Shaping a helical minibinder against a mannose-6-phosphate isomerase type II C-terminal domain-containing protein

Target sequence: MNVDSNEKVDRPWGYYINLYGDNNSGYRVKKIVVNVKGKLSLQSHDHRVEHWIIVKGEGRVIVGENCFSVGKGIHIYIPKKALHRIENIGEEDLELIETQIGDYLGEDDIIRYEDIYNRI

Starting binder sequence: GLAEENKEMAKFYVEARKNPELMEKMADRMQKFFEEIGGKLFAAGKLSPEQMEAFKKLAKDMREDIKKDAKEEAEKAKQ

Computed backbone of the complex, before any changes:
Amino acid sequence: MNVDSNEKVDRPWGYYINLYGDNNSGYRVKKIVVNVKGKLSLQSHDHRVEHWIIVKGEGRVIVGENCFSVGKGIHIYIPKKALHRIENIGEEDLELIETQIGDYLGEDDIIRYEDIYNRI
Amino acid sequence: GLAEENKEMAKFYVEARKNPELMEKMADRMQKFFEEIGGKLFAAGKLSPEQMEAFKKLAKDMREDIKKDAKEEAEKAKQ
């Protein structure tokens, strides 16, 4: 499957590319690229877990009550309903692969608690 | 469980980022873990054989990117 042909979805913090799966397949895989100083919203979702694998760059991650730094090769598990966020703390783009697994993966399952880009 | 492993992985990264051989082991572990995710989805009937191969290719590509980046960083630090 050729990921270079997939359409980018632009966001204020960077972009993502949908690679595999859809809302009803039980999984979805995205490539996420976060600009220098970019920060995703603090969010949770009820119907899916997520796995993040950092491929490039340096990040700061919140999962539940924990906050820690991550870099290439690190995987992070996000349980259902857990608060989570990732922020680029490095000097280059932060790249990660996000795999969502669950019975419903629609965007309306996302609850945002903080959105510095006013998307709430 | 997996949530407890988040902290352990973060601690390991602090040491590994300075050592290309440890980064290679971390990349290999990541590839195996991602292939296991694909394997479970495949066993559950959620992936075709072609999609399973795409999962394996992505795992391999991520591993190679991580190893290449770690090697380049180590070479810069030497000189």
């Amino acid at each position: 499957m050729n990921v270079d042909s997939n359409e980018k979805v632009d966001r204020p913090w960077g972009y993502y590319i949908n690679l595999y799966g859809d809302n009803n397949s039980g999984y979805r895989v995205k490539k996420i690229v976060v600009n220098v100083k970019g920060k995703l919203s603090l969010q949770s979702h009820d119907h899916r877990v997520e796995h993040w694998i950092i491929v490039k760059g340096e990040g700061r991650v919140i999962v539940g009550e924990n906050c820690f730094s991550v870099g290439k090769g690190i995987h992070i598990y996000i349980p259902k309903k857990a608060l989570h966020r990732i922020e680029n703390i490095g000097e280059e783009d932060l790249e990660l692969i996000e795999t969502q697994i669950g019975d419903y993966l629609g965007e309306d399952d996302i609850i945002r608690y903080e959105d510095i880009y006013n998307r709430i | 469980g997996l949530a407890e492993e988040n902290k352990e992985m973060a601690k390991f990264y602090v040491e590994a980022r300075k050592n290309p051989e440890l980064m290679e082991k971390m990349a290999d572990r990541m590839q195996k873990f991602f292939e296991e995710i694909g394997g479970k989805l495949f066993a559950a009937g959620k992936l075709s054989p072609e999609q399973m191969e795409a999962f394996k290719k992505l795992a391999k590509d991520m591993r190679e990117d991580i190893k290449k980046d770690a090697k380049e960083e180590a070479e810069k630090a030497k000189q």

The site is mostly beta strand, and the binder covers it with three helices. Helix 1 lies along the target's F68, I74, I76 and Y77 and reaches its E58. Helices 2 and 3 cover the target's I53, V55 and I97, extending to its Y20 and Y27 on one side and its loop residue K72 on the other. All structures and effects here are computed, with none measured by experiment. Each variant makes swaps in the running best, initially the starting binder.

The predicted binding outcome for L41A/I66F, compared with the starting binder, is a large loss. Binder L41 originally rests on target Y27, and I66 on target V55, K72 and G73. The variant has no reliable pose. Alanine may leave a gap or phenylalanine may crowd its neighbors, but the pair cannot separate these effects.

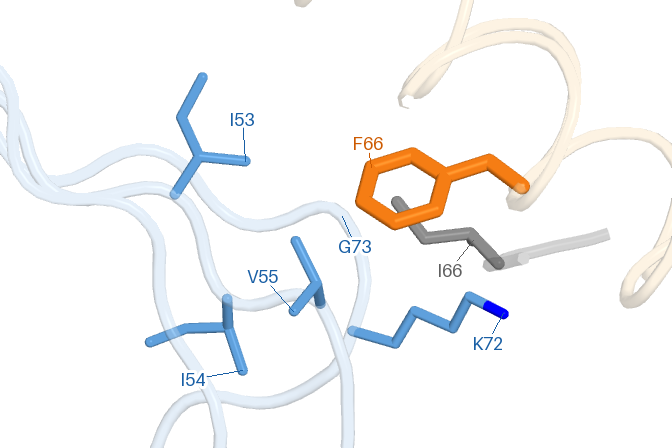
I66F near target V55, K72 and G73, with the old side chain gray, the new one orange and target residues blue. In every panel, a dashed line is a polar contact in that particular model; the text follows the consensus of the predictions, so the two can differ.

Binding after A54K is predicted to be better than that of the running best, and the swap is kept. Alanine touches target Y20 and hydrogen bonds to it through the backbone. Lysine keeps only the packing, while binder L41 gains target I101. The long lysine stem may cover the aromatic ring better than a methyl group does.

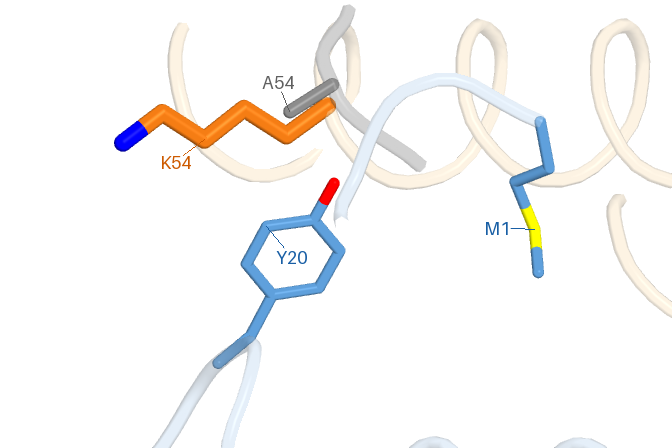
A54K beside target M1 and Y20.

The complex with N6D/Y13L is predicted to be far looser than with the running best, and no dependable pose emerges. Binder N6 had hydrogen bonded to the backbone of target Y77, and Y13 to target E58 while lying across target V70 to K72 and I74. Aspartate lacks asparagine's donor group and leucine lacks the hydroxyl, so both bonds are plausibly at risk.

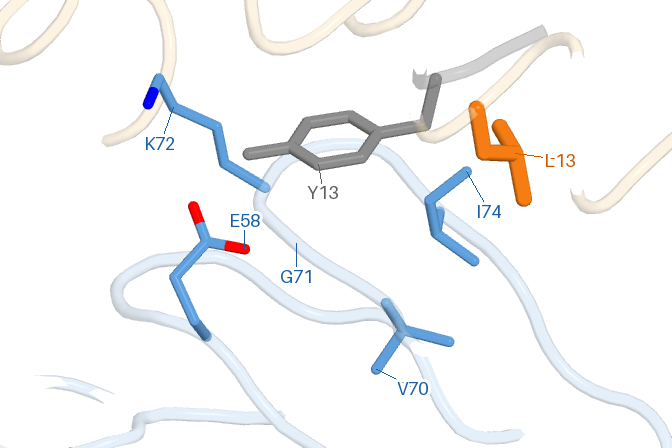
Y13L laid onto the earlier pose, with target E58, V70, G71, K72 and I74.

Following E5Y/N6P, the binder is expected to bind much more weakly, and its placement is uncertain. Binder E5 has no steady contact to lose, whereas N6 packs against target F68, I76 and Y77. Proline cannot supply asparagine's hydrogen bond and tends to disturb helices, making it the likelier culprit.

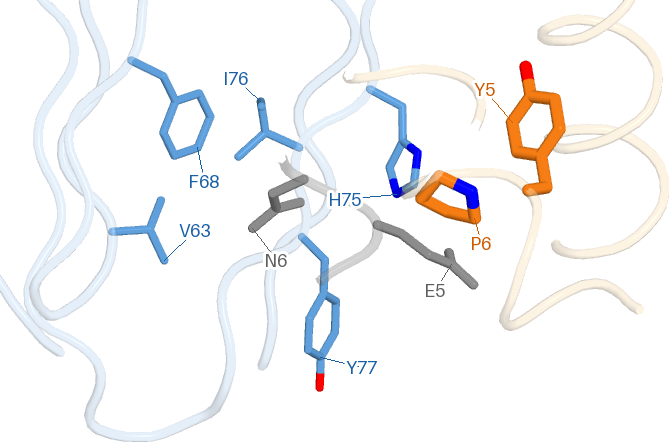
E5Y/N6P laid onto the earlier pose, near target F68, I76 and Y77.

For Y13H/L41R, the computed outcome is a large loss, again without a trustworthy pose. Histidine is shorter than tyrosine and may not reach target E58. Arginine puts a charge where leucine lay against target Y27 and I101. Either could be responsible.

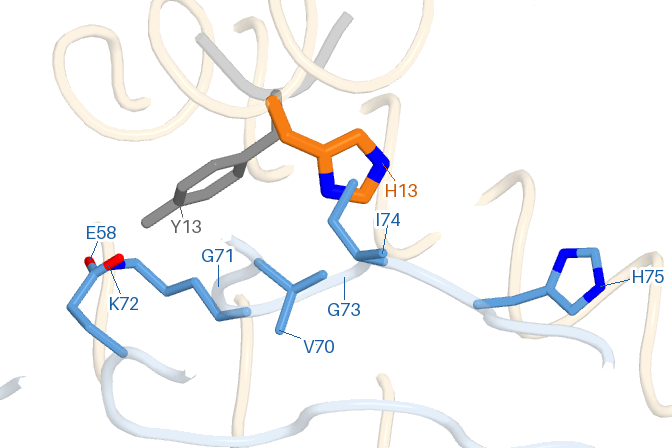
Y13H laid onto the earlier pose, with target E58 and V70 through H75.

Predicted binding after L2Y/V14Q is better than that of the running best, so both swaps carry forward. Tyrosine packs against target Y77 as leucine did, and glutamine grazes target S69 where valine had no steady partner. Binder N6 loses its packing on target Y77. These small changes do not clearly explain the gain.

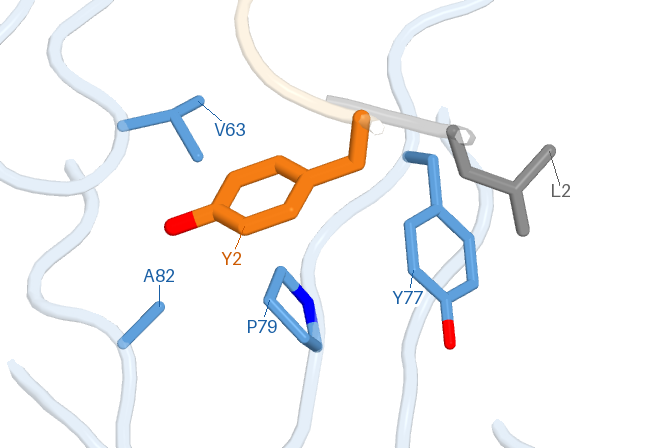
L2Y with target V63, Y77, P79 and A82.

The complex bearing L41F/K54E is likely much looser, by prediction, than with the running best. Phenylalanine keeps target Y27 but loses target I101. Glutamate stays on target Y20 and restores the backbone hydrogen bond, so that bond is evidently not enough. Binder Y13, F55 and I66 each lose a contact, suggesting that the fit shifts across the interface.

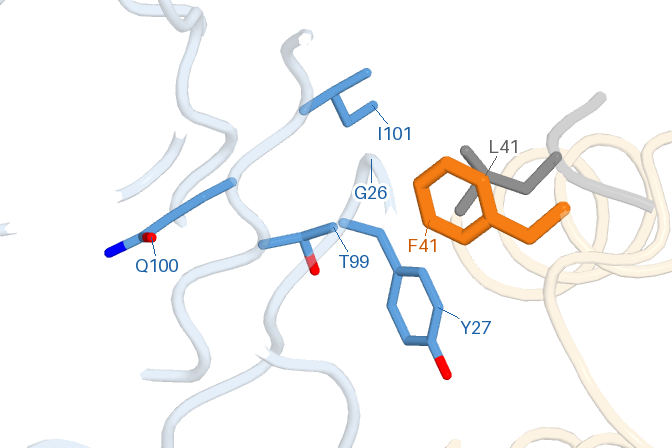
L41F near target Y27, T99 and I101.

Following Y13W/F34V, modelled binding is far weaker, and no convincing pose is found. Tryptophan enlarges the ring that meets target E58, while valine shrinks the side chain covering target I53 and I97. Crowding at one site and a cavity at the other are both possible.

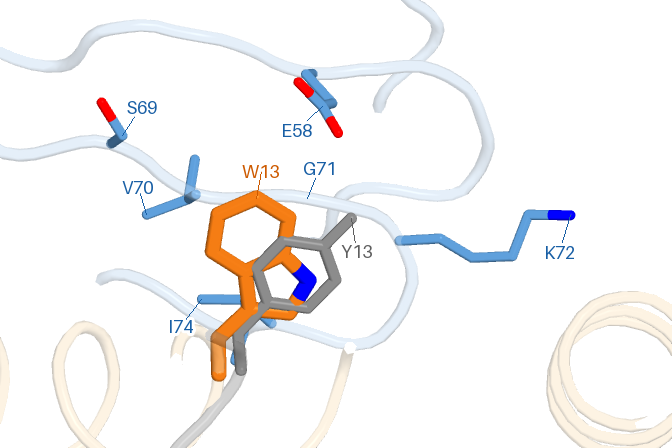
Y13W with target E58, S69 to K72 and I74.

The predicted outcome for Y2V/N6A/I37Q is a large loss, and the binder adopts a different pose. Position 2 moves from target Y77 to target I53, V55 and I97. Position 6 leaves target F68, I76 and Y77 and only brushes target V29, I97 and T99. Position 37 trades target H51 for faint contacts around target I74. Losing the asparagine's hydrogen bond may help unseat helix 1.

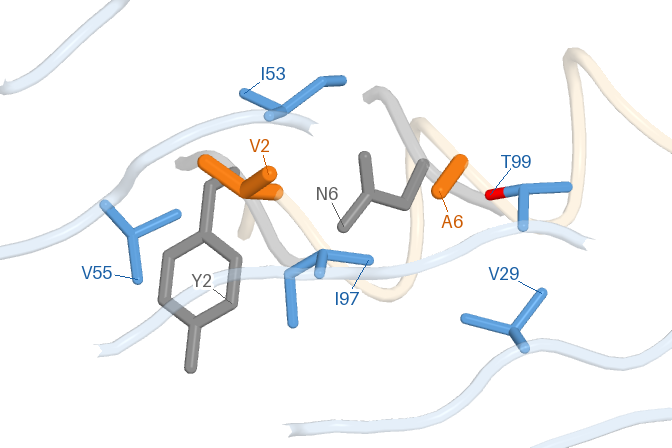
N6A and Y2V, with the old binder laid onto the new pose, near target V29, I53, V55, I97 and T99.

Binding after M9V/L58A/D65S is computed to be far worse, with no reliable placement. Binder M9 had touched target I74, L58 target Y20 and I97, and D65 target M1, including a hydrogen bond to its backbone. All three side chains shrink, and the damage cannot be assigned to any one.

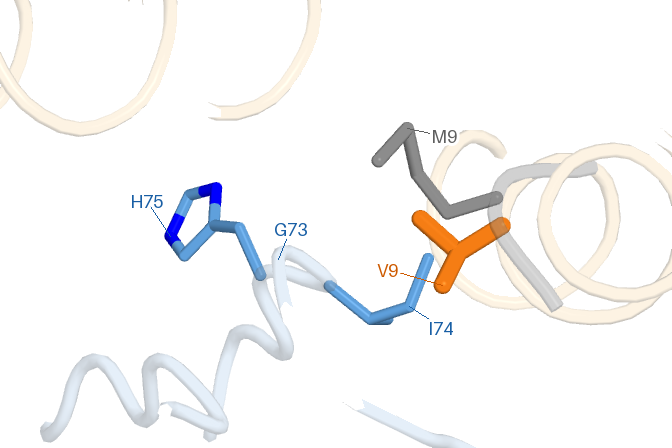
M9V beside target G73, I74 and H75.

The complex with Y2L/N6Q/Q14A is predicted to be about as tight as with the running best, which stays in place. Leucine still meets target Y77, alanine gives up the faint touch on target S69, and binder M30 gains target G73 and H75. Glutamine reproduces asparagine's packing and its bond to the target Y77 backbone, suggesting that either amide can serve at position 6.

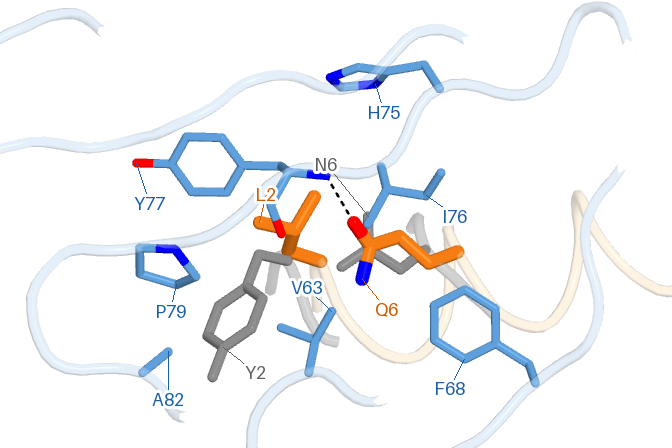
N6Q and Y2L near target F68, I76 and Y77.

Following M9A/R17K/F33A, the binder is predicted to bind more strongly, and this becomes the running best. The alanines still touch target I74 and H75, respectively, and lysine preserves arginine's salt bridge to target E58. Binder M30 gains target G73, although Y13 loses target K72 and F55 loses target Y20. Smaller side chains may let the helices settle against this strand, but no swap is tested alone.

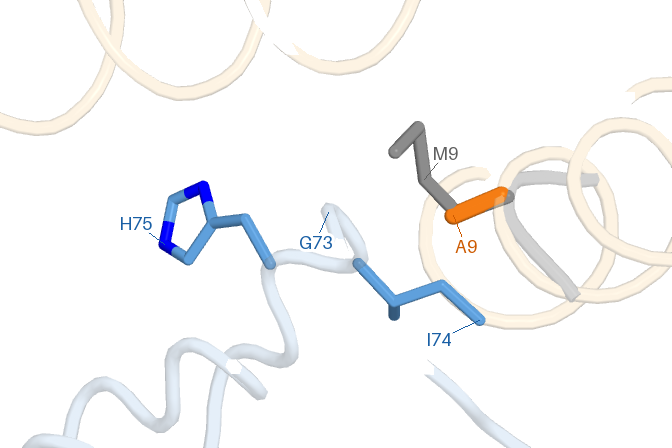
M9A with target G73, I74 and H75.

The computed binding outcome for F34L is a large loss. Phenylalanine spans target I53 and I97, while leucine reaches only I53. Binder Y13 also loses its bond to target E58, F55 loses target Y27, and L58 loses target Y20. Because this is a single swap, the ring appears to support the wider fit, which may also explain the earlier variant containing F34V.

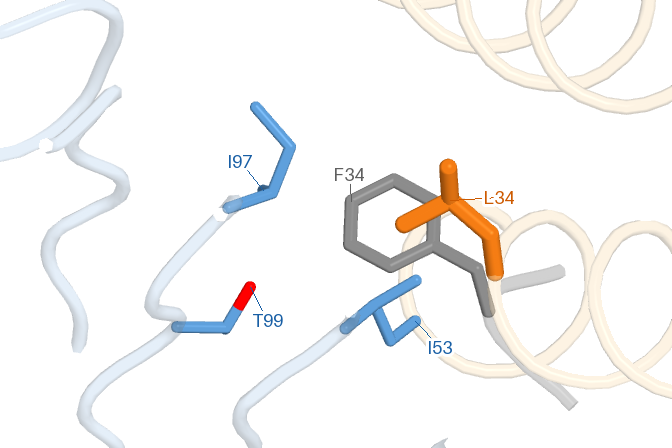
F34L with target I53, I97 and T99.

Binding after D65E/A70G is predicted to be worse than that of the running best. Glutamate packs against target V55, which aspartate only skimmed, and glycine grazes target K72 as alanine did. Binder M30, A33 and L58 each lose a contact, while I66 gains one. Glycine's poor helix propensity could contribute.

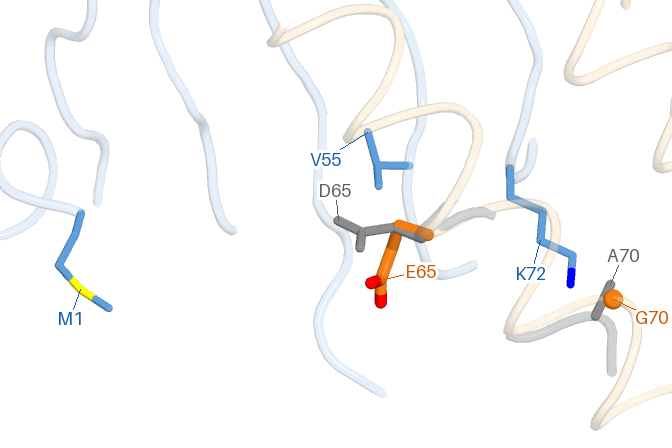
D65E/A70G near target M1, V55 and K72.

The complex bearing I37Q/K46T/D65K is expected to be looser than with the running best. Glutamine keeps target H51, threonine settles on target G26 and Y27, and lysine reaches target V55 and K56. However, binder K17 loses its salt bridge to target E58, and M30 and A33 lose target G73 and H75. Those losses, or placing lysine beside another lysine, may outweigh the new packing.

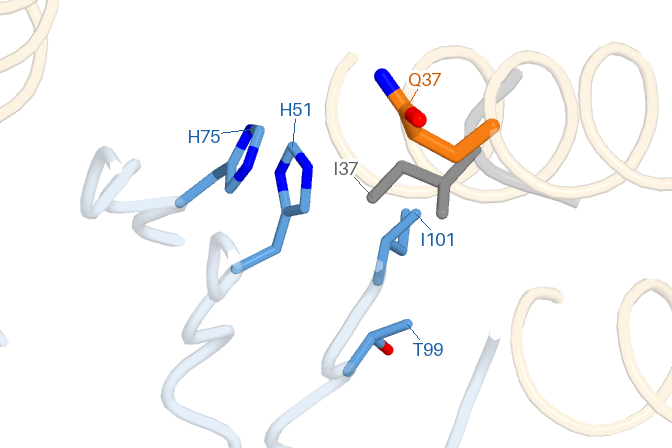
I37Q with target H51, H75, T99 and I101.

Following M23I/K46I, predicted binding is much weaker. Isoleucine 23 hardly reaches target K72, where methionine packed, while isoleucine 46 turns a light touch on target Y27 into packing. Binder M26 loses target I74, F55 loses target Y27, and L58 loses target Y20. Firmer contact from the loop may come at the expense of the helices.

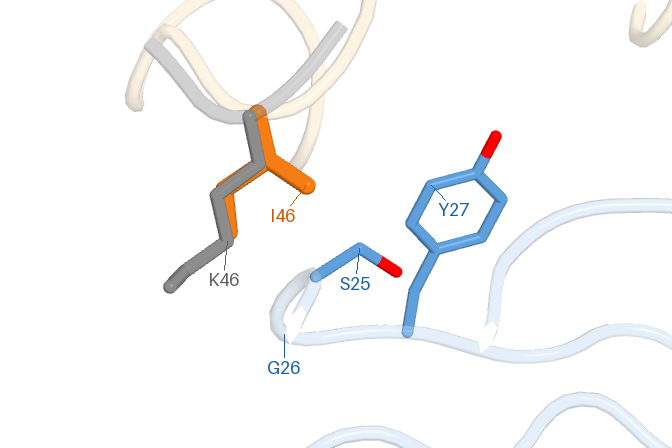
K46I beside target S25, G26 and Y27.

For Y13W/M30A, the predicted outcome is a gain, and both swaps are kept. Tryptophan, whose ring NH can donate a hydrogen bond, retains the bond to target E58 and the packing on target V70 and G71, and adds packing on target E58 and I74. Alanine keeps target G73 but gives up target I53. Binder M26, I37 and F55 gain contacts, while K7 lets go of target N66. Tryptophan is therefore acceptable in this setting, which points toward F34V in the earlier pairing, although the surrounding residues have also changed.

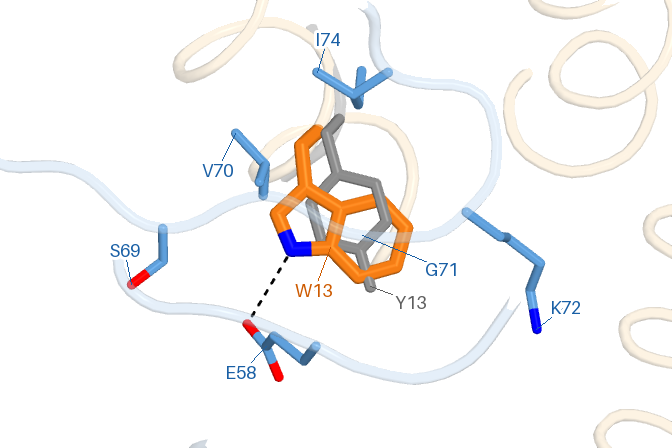
Y13W against target E58, S69 to K72 and I74.

Binding after W13F/K17S/L47A is computed to be far worse than that of the running best. Phenylalanine keeps target V70, G71 and I74 but cannot donate a hydrogen bond, and serine loses the salt bridge, so both polar links to target E58 disappear. Alanine also retreats from target Y27. Leaving E58 without partners is a plausible cause, though not an isolated one.

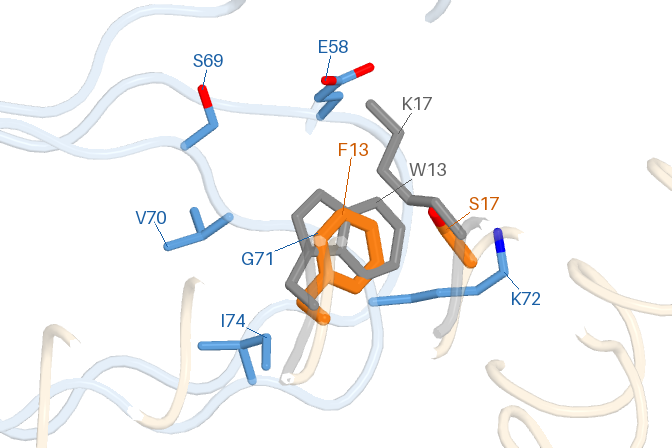
W13F and K17S near target E58, V70, G71 and I74.

The best design overall carries L2Y/M9A/Y13W/V14Q/R17K/M30A/F33A/A54K. It has a confidently modelled interface and is predicted to bind far better than the starting binder.

Final binder sequence: GYAEENKEAAKFWQEAKKNPELMEKMADRAQKAFEEIGGKLFAAGKLSPEQMEKFKKLAKDMREDIKKDAKEEAEKAKQ

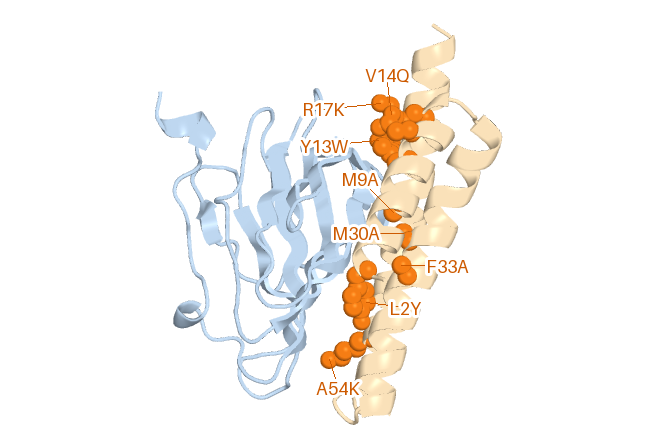
The final complex, with the target pale blue, the binder pale orange and the side chains changed from the start as orange spheres.

The predictions favor two polar anchors on helix 1. One is an amide, asparagine or glutamine, at binder position 6, bonding to the target Y77 backbone. The other serves target E58, with a large aromatic donor, tryptophan or tyrosine, at binder position 13 and a positive side chain at 17.

Over the target's I53, V29 and I97, they favor a hydrophobic center built on binder F34, the position with the clearest single-swap evidence, flanked by F55 and M62. Binder L41 and L47 cover target Y27, and L58 and K54 cover target Y20, where lysine is preferred to alanine. Alanine suits binder positions 9, 30 and 33, facing the target's G73 to H75. Target K72 receives packing from binder M23, M26 and I66 and salt bridges from D69 and E73, although those charges are never varied.

The predictions argue against shrinking F34 and, less directly because the swaps come in groups, against replacing L41, removing the donors at 6 and 13, or putting proline or glycine into the helices. They give little reason to chase extra contacts at binder positions 46 and 65 when contacts elsewhere are lost in exchange.